User: The target is the damage-inducible protein DinB from an Acidobacteriota bacterium.

Target sequence: MKTSAGPHDDVRFETVGELVRHIFSAEKRYVERLSGRRLSDPASIPSDNVEALFEFSQTSRKQLRKFIETFPAQEWDVPQDFKLLNNSLRATPRKIVVHILMHEIRHWAQIATVLRLSGLTGEFHDFLFSPVMGGEFRREQDKASSA

Starting minibinder: EEELEKEIKKAMKKWEEKLEEEFEDIQEELKELIEELKKQGGNPEEREIIKEIVTIFLLYLLLILLNMWMVKFIYSFMIKKAKKKKKKKKKKKK

Co-folded model of the target and the binder:
Amino acid sequence: MKTSAGPHDDVRFETVGELVRHIFSAEKRYVERLSGRRLSDPASIPSDNVEALFEFSQTSRKQLRKFIETFPAQEWDVPQDFKLLNNSLRATPRKIVVHILMHEIRHWAQIATVLRLSGLTGEFHDFLFSPVMGGEFRREQDKASSA
Amino acid sequence: EEELEKEIKKAMKKWEEKLEEEFEDIQEELKELIEELKKQGGNPEEREIIKEIVTIFLLYLLLILLNMWMVKFIYSFMIKKAKKKKKKKKKKKK
Repeated sequence: MKTSAGPHDDVRFETVGELVRHIFSAEKRYVERLSGRRLSDPASIPSDNVEALFEFSQTSRKQLRKFIETFPAQEWDVPQDFKLLNNSLRATPRKIVVHILMHEIRHWAQIATVLRLSGLTGEFHDFLFSPVMGGEFRREQDKASSA
Repeated sequence: EEELEKEIKKAMKKWEEKLEEEFEDIQEELKELIEELKKQGGNPEEREIIKEIVTIFLLYLLLILLNMWMVKFIYSFMIKKAKKKKKKKKKKKK
């Protein structure tokens, strides 16, 4: 799997989809670890289908929300031992949920970089410039949009 | 062609509406928890439990906001790509 800023447009788009799948599969698997459940395998989620990826994101989010709603309040700051593939970890459930956010932010930055370096520019590359949570971004008037 | 761009925008709108609904649902849950926190004024044990729940739901709201941003960003590329295909097909036809 390539996650680098490769020069090929079609390959780069597939790499972005793999990163999106990774973001939500990591989230889902962290919640499964916290819940003592079997770790799911995301291989069946097609990384080249944006609809399937966002459907998967909602599946992961619903499980995270249910965990948050049902997890005992007194346990959030009690360290637990977790077995990772080649490592072990001792962390609180709170730290793991914060890590889900940090992990998603890190890989979102990676996605934006991959797309930018491949010459594909969309709108809203920065959260501040997006309409999420409202607001307005005004680009300085020059010849770029009319050229 | 123009059906592709329209289909992409429709898909984007679907996800925006689902995420907006989730965001509003969590905001309402937070409002209810905050009102319960005010009711628990002098009961420190119950207040700590509610505070712990509130802080985690705030993190969840940030995750929803990030997902909303992902939708906007990714679908903006797909729309741009569909517009380029439409222009290319128009030139070939002429």

Expert: All structures and effects here are computed predictions, with no binding measurements behind them.

User: The first candidate makes A11->L and K14->R in binder helix 1, and M70->W in helix 2. On the target, A11 grazes E51, K14 forms a salt bridge with it, and M70 contacts F24 and W108. What happens?

Expert: Predicted affinity is much lower, so the start remains the reference. R14 keeps the bridge, L11 meets target V50 and E51, and W70 adds V20. Binder W15 and I74 lose contacts, suggesting that the added bulk disturbs the fit.

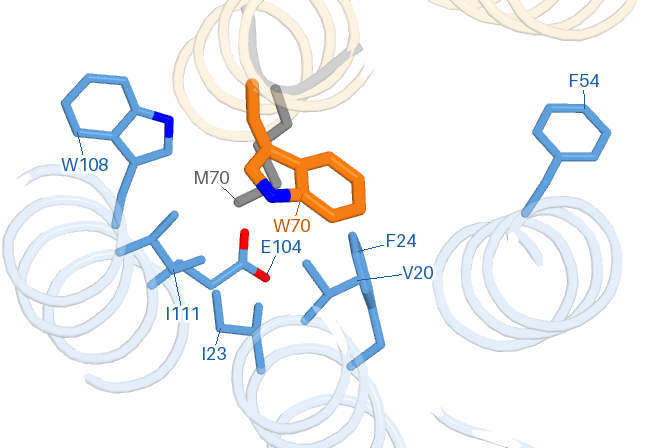
M70->W beside target V20, F24 and W108, with the old side chain gray, the new one orange and target residues blue. These views use one predicted model apiece and draw its polar contacts as dashes; the text follows the consensus of the predictions, so the two can differ.

User: What about L19->Y in helix 1, with E52->K and F77->E in helix 2? L19 brushes target Q58, E52 pairs with R94 near D77, and F77 covers L115, L120 and G122.

Expert: Predicted affinity is far lower. Y19 hydrogen-bonds to target S57, and K52 pairs with D77 but faces positive R94. E77 bonds to the G122 backbone and leaves the leucines, a hydrophobic patch that probably suits a charge poorly.

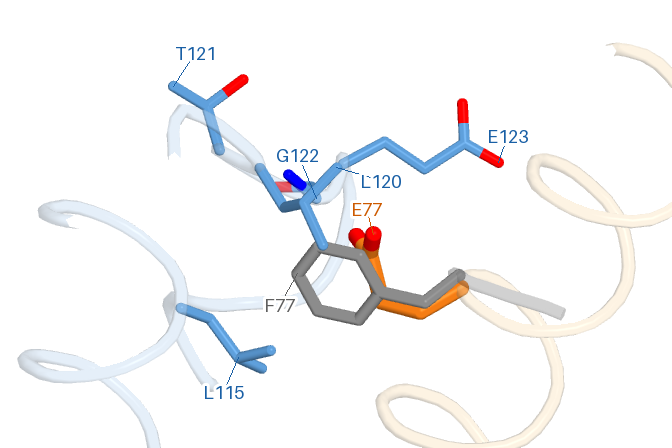
F77->E near target L115, L120 and G122.

User: And L19->N, W69->L and S76->R? L19 skims target Q58. In helix 2, W69 contacts W108 and H125 through F127 and bonds to the F124 backbone, while S76 bonds to the E123 backbone.

Expert: These give much lower predicted affinity and no reliable placement. Leucine lacks tryptophan's broad ring and hydrogen-bond donor, a plausible but unisolated cause.

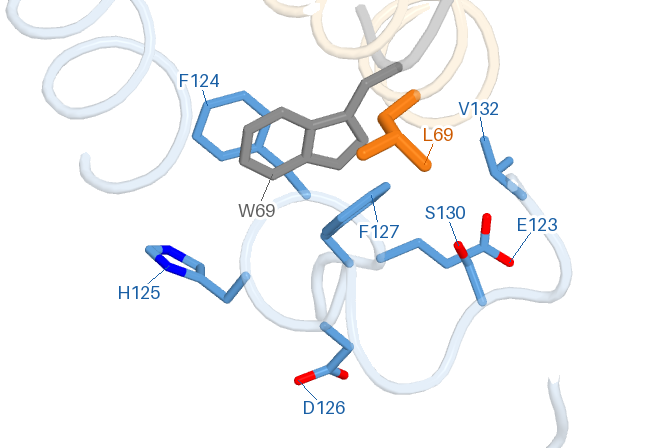
W69->L by target F124, H125, D126 and F127.

User: How do L65->G, L66->M and K72->M fare in helix 2? L65 touches target M133, L66 meets E104, I105 and W108, and K72 rests against F124 and P131.

Expert: Predicted affinity is sharply lower, and the binder's position is uncertain. Glycine removes a side chain and may loosen the helix, though any of these changes could contribute.

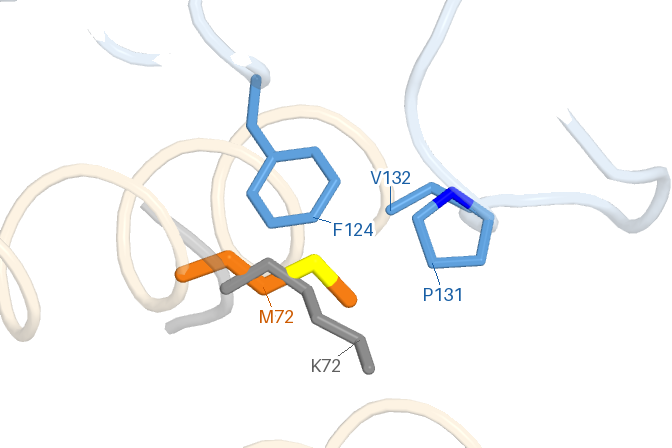
K72->M near target F124, P131 and V132.

User: Next come E22->M in helix 1, E52->Q and S76->A. The old residues bond to target R65, R94 and the E123 backbone, respectively.

Expert: The result is far lower predicted affinity. The binder shifts, M22 and Q52 make only glancing contacts, and A76 makes no lasting one. Losing the salt bridges together may matter, but the cause is unresolved.

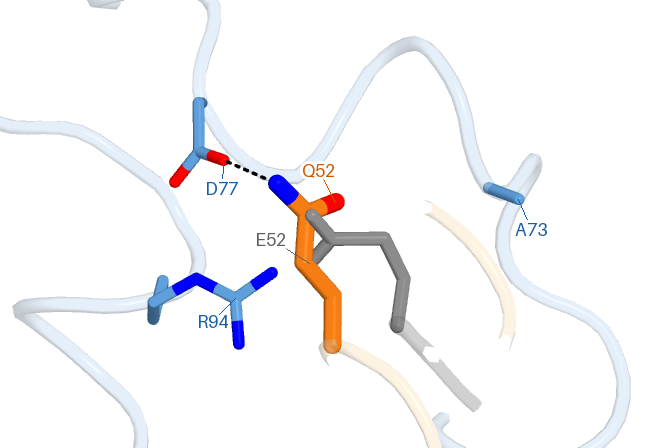
E52->Q near target A73, D77 and R94.

User: What of K14->S, F77->A and, also in helix 2, Y75->D? K14 and Y75 bond to target E51, Y75 also contacts V50 and F54, and F77 covers L115 and L120.

Expert: Predicted affinity is much lower, with no dependable binding arrangement. Removing the rings probably costs hydrophobic contact, and D75 could repel target E51.

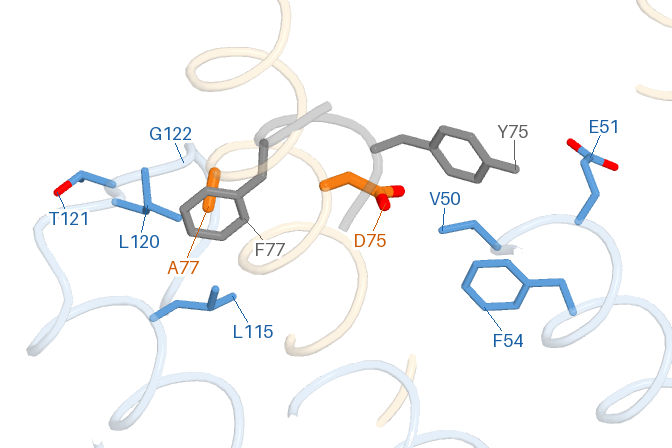
F77->A and Y75->D, laid onto the reference's pose, with target V50, E51, F54, L115 and L120.

User: Suppose helix 2 gets W69->D, F73->Y and S76->R. W69 and F73 both contact target W108 and H125, F73 also reaches A112, L115 and F124, and S76 touches E123.

Expert: Again predicted affinity is far lower and the placement unreliable. Aspartate likely suits these aromatic surroundings badly, although tyrosine's hydroxyl could also interfere.

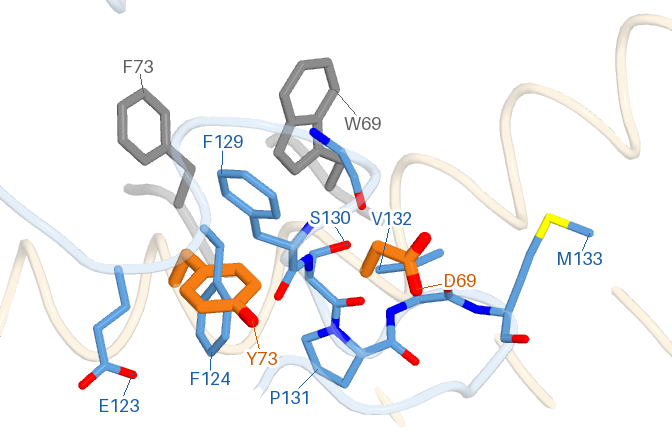
F73->Y and W69->D, overlaid on the reference's pose, near target F124, F127 and V132.

User: And T55->I, F73->V and S76->R, all in helix 2? T55 hydrogen-bonds to target R94, F73 lies among W108, L115 and F124, and S76 bonds to E123.

Expert: Predicted affinity is about the same, so the reference stays. I55 loses steady contact, V73 retains target W108 and F124, and R76 forms a salt bridge with E123. Since R76 is tolerated here, suspicion in the earlier R76 candidates falls more on losing binder W69.

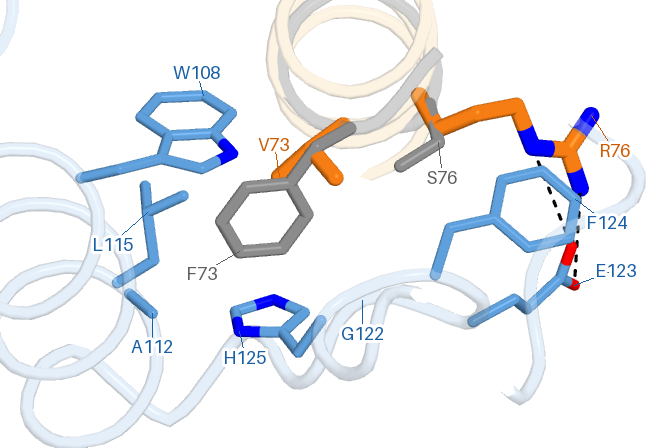
F73->V and S76->R with target W108, E123 and F124.

User: What do T55->D, L58->M and N67->Q do in helix 2? T55 bonds to target R94, L58 has no lasting partner, and N67 grazes F24, F54, S57, Q58 and R61.

Expert: Predicted affinity is higher, and this becomes the reference. D55 forms a salt bridge with target R94, while Q67 contacts F24 and hydrogen-bonds to S57 and R61. M58 still has no steady partner. Charge pairing and glutamine's longer reach may both help.

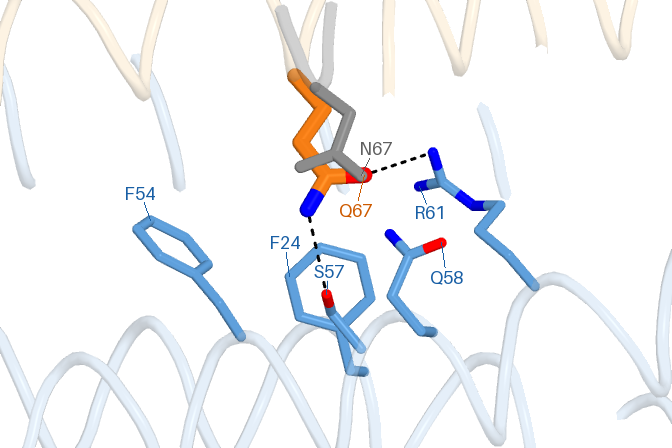
N67->Q among target F24, S57, Q58 and R61.

User: Now helix 2 takes I49->D, E52->T and F57->W. I49 touches target A73, E52 sits between R94 and negative D77, and F57 contacts I68 and E69.

Expert: This has higher predicted affinity and carries forward as the reference. D49 hydrogen-bonds to target Q74, T52 meets W76, and W57 extends to R65. Threonine plausibly relieves repulsion from target D77 while binder D55 still pairs with R94, but the credit cannot be divided.

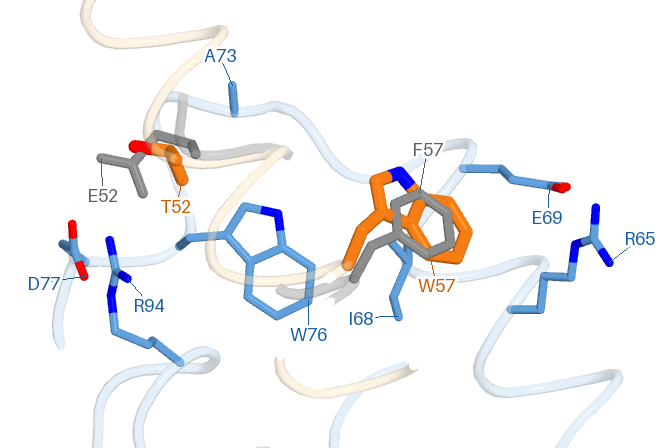
E52->T and F57->W with target R65, I68, E69, W76 and D77.

User: How about D25->E in helix 1, with D55->L and L66->A? D25 and D55 pair with target R65 and R94, and L66 contacts E104 and I105.

Expert: Predicted affinity is much lower. E25 keeps its bridge, but L55 and A66 disengage, and the binder shifts, breaking the bonds from K14 and W15 to target E51. The lost charge pair and hydrophobic contact may both contribute.

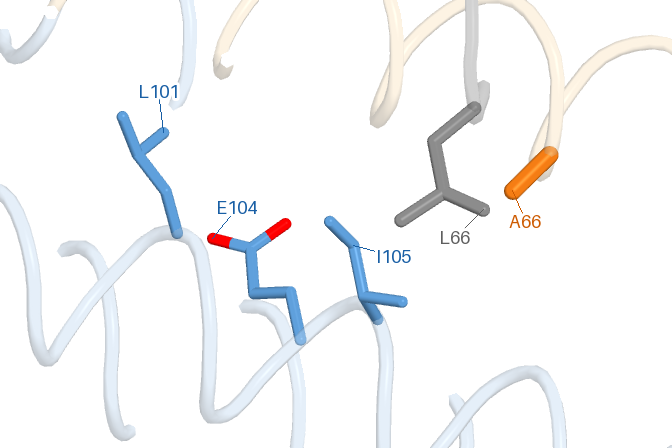
L66->A beside target L101, E104 and I105.

User: What about L59->I, L66->V and I74->V in helix 2? They start against target V97 and V98, E104 and I105, and V50 and W108, respectively.

Expert: Predicted affinity hardly moves, leaving the reference in place. I59 keeps its partners, V66 retains target I105, and V74 retains V50. Branched hydrophobic replacements apparently preserve enough contact.

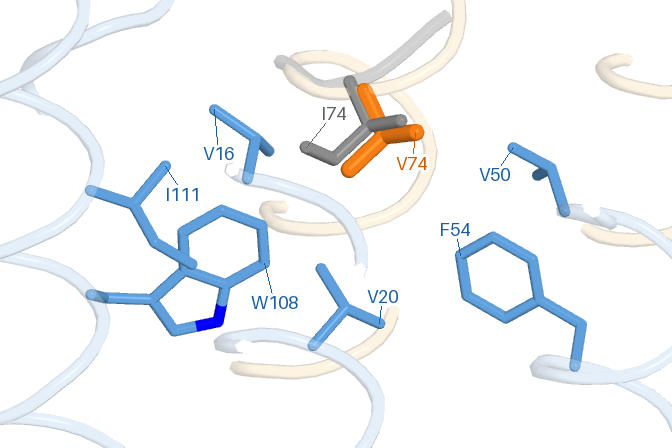
I74->V near target V50, F54 and W108.

User: And I8->L and E22->S in helix 1, with Y60->F in helix 2? I8 has no steady partner, E22 pairs with target R65, and Y60 contacts L64, R65 and I68 and bonds to the R61 backbone.

Expert: Predicted affinity is essentially unchanged, and nothing carries forward. Neither L8 nor S22 engages the target, while F60 keeps the ring contacts and lies against R61. The hydroxyl and the salt bridge both seem dispensable here.

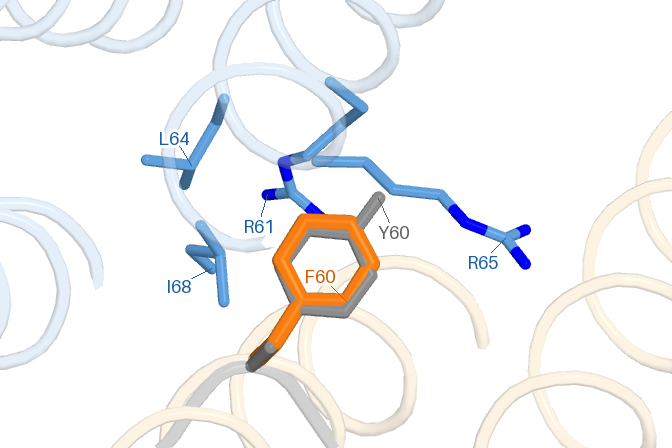
Y60->F with target R61, L64, R65 and I68.

User: What if E22->S and Y60->F come with A11->S instead? A11 only brushes target E51.

Expert: The reference stays, with similar predicted affinity. S11 hydrogen-bonds to target E51, and S22 and F60 behave as before. Binder W15 loses some contact with E51, possibly offsetting the new bond.

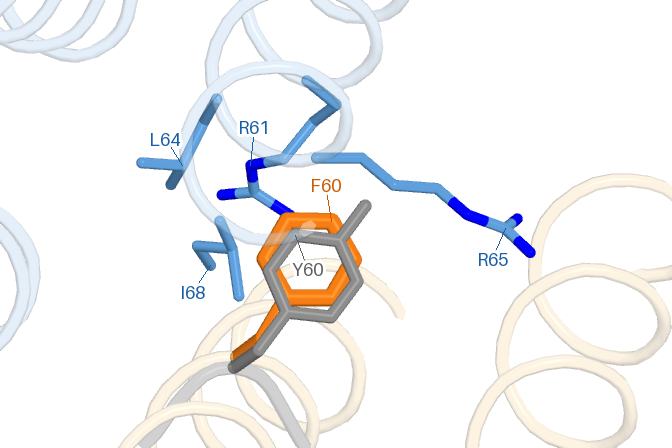
Y60->F against target L64, R65 and I68, beside R61.

User: Then Y60->F with F73->T and S76->A? Y60 bonds to target R61, F73 spans W108, A112, L115, G122, F124 and H125, and S76 now touches F124.

Expert: Predicted affinity is level, so the reference holds. F60 retains its ring contacts and A76 keeps target F124. T73 touches W108 and bonds to the F124 backbone, perhaps compensating for its smaller surface.

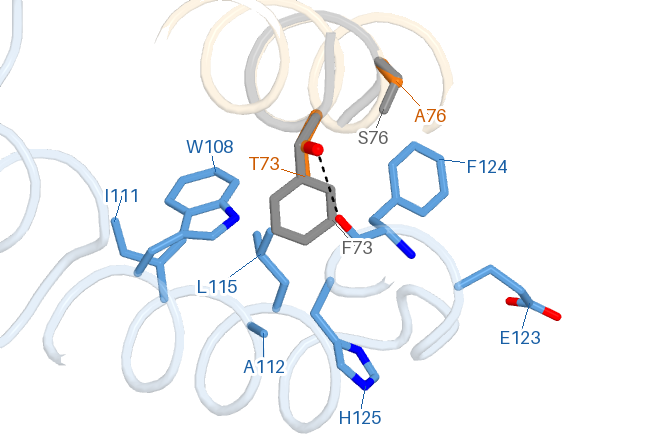
F73->T and S76->A near target W108, L115 and F124.

User: How do L59->I, Y60->F and I74->V combine? The originals contact target V97 and V98, the helix around R65, and V50 and W108.

Expert: They leave predicted affinity about the same and are not kept. I59 adds target L101, F60 loses its hydrogen bond, and V74 loses W108. Hydrophobic character seems more important here than exact shape.

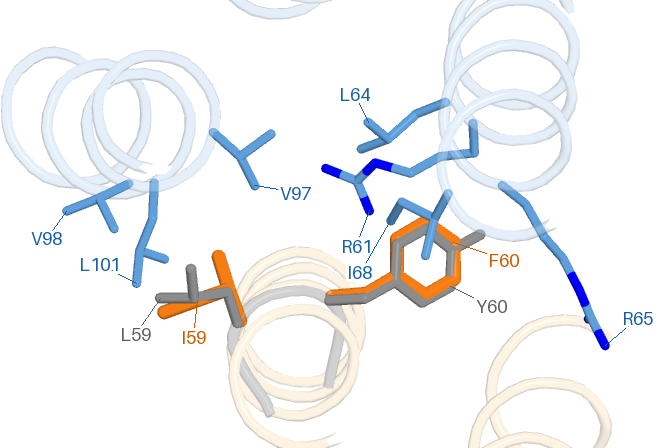
Y60->F and L59->I with target R61, I68, V97, V98 and L101.

User: And I53->L, F77->L and K80->M in helix 2? I53 touches target A73, F77 contacts F13, L115 and L120 through G122, and K80 bonds to the T121 backbone.

Expert: Predicted affinity shows no real difference, so the reference stands. L53 keeps target A73, L77 skims L115 and G122, and M80 grazes L120. The thinner contacts do not explain why it holds up.

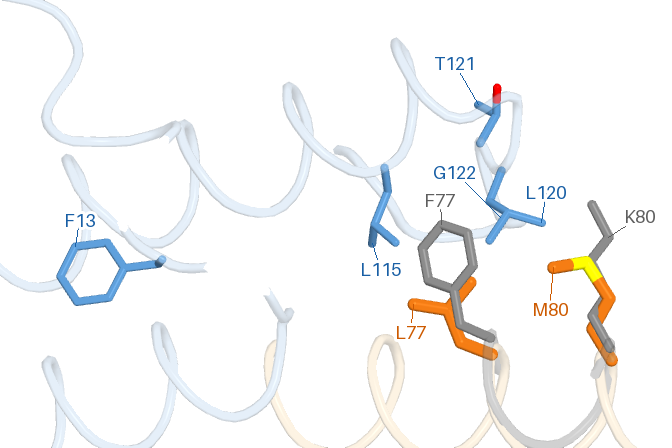
F77->L and K80->M near target L115, L120 and T121.

User: Which design is best overall?

Expert: The reference carrying I49->D, E52->T, T55->D, F57->W, L58->M and N67->Q. Its predicted affinity is far higher than the start's, and its interface is modelled with confidence.

Final sequence: EEELEKEIKKAMKKWEEKLEEEFEDIQEELKELIEELKKQGGNPEEREDIKTIVDIWMLYLLLILLQMWMVKFIYSFMIKKAKKKKKKKKKKKK

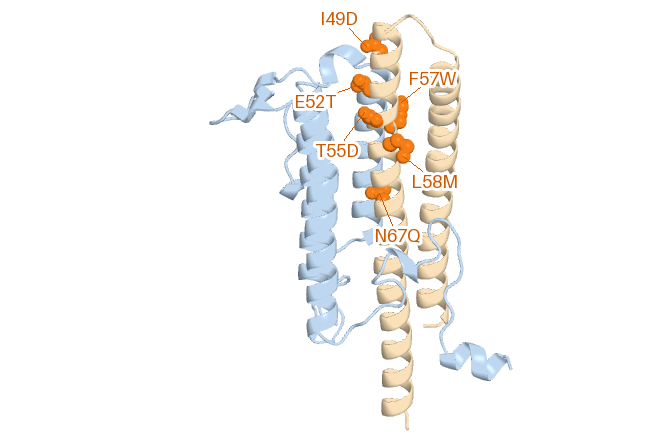
The final complex, with the target pale blue, the binder pale orange and the changed side chains as orange spheres.

User: What does this target want from a binder?

Expert: The predictions favor a largely hydrophobic helix 2, with W69 against target W108 and the F124 loop, Y75 by V50 and F54, and aromatics at 57 and 60 around I68. Binder 59, 66 and 74 accept branched hydrophobic side chains, 77 accepts leucine, and 73 tolerates valine or threonine.

They also favor polar partners: binder D55 for target R94, Q67 for S57 and Q58, D49 for Q74, and K14 and W15 for E51, with neutral T52 near the target's D77.

They argue against replacing binder W69, placing acids at 75 or 77, cutting 65 or 66 down to glycine or alanine, and enlarging 11 and 70 together. Because the changes come in groups, each single-position preference remains an inference.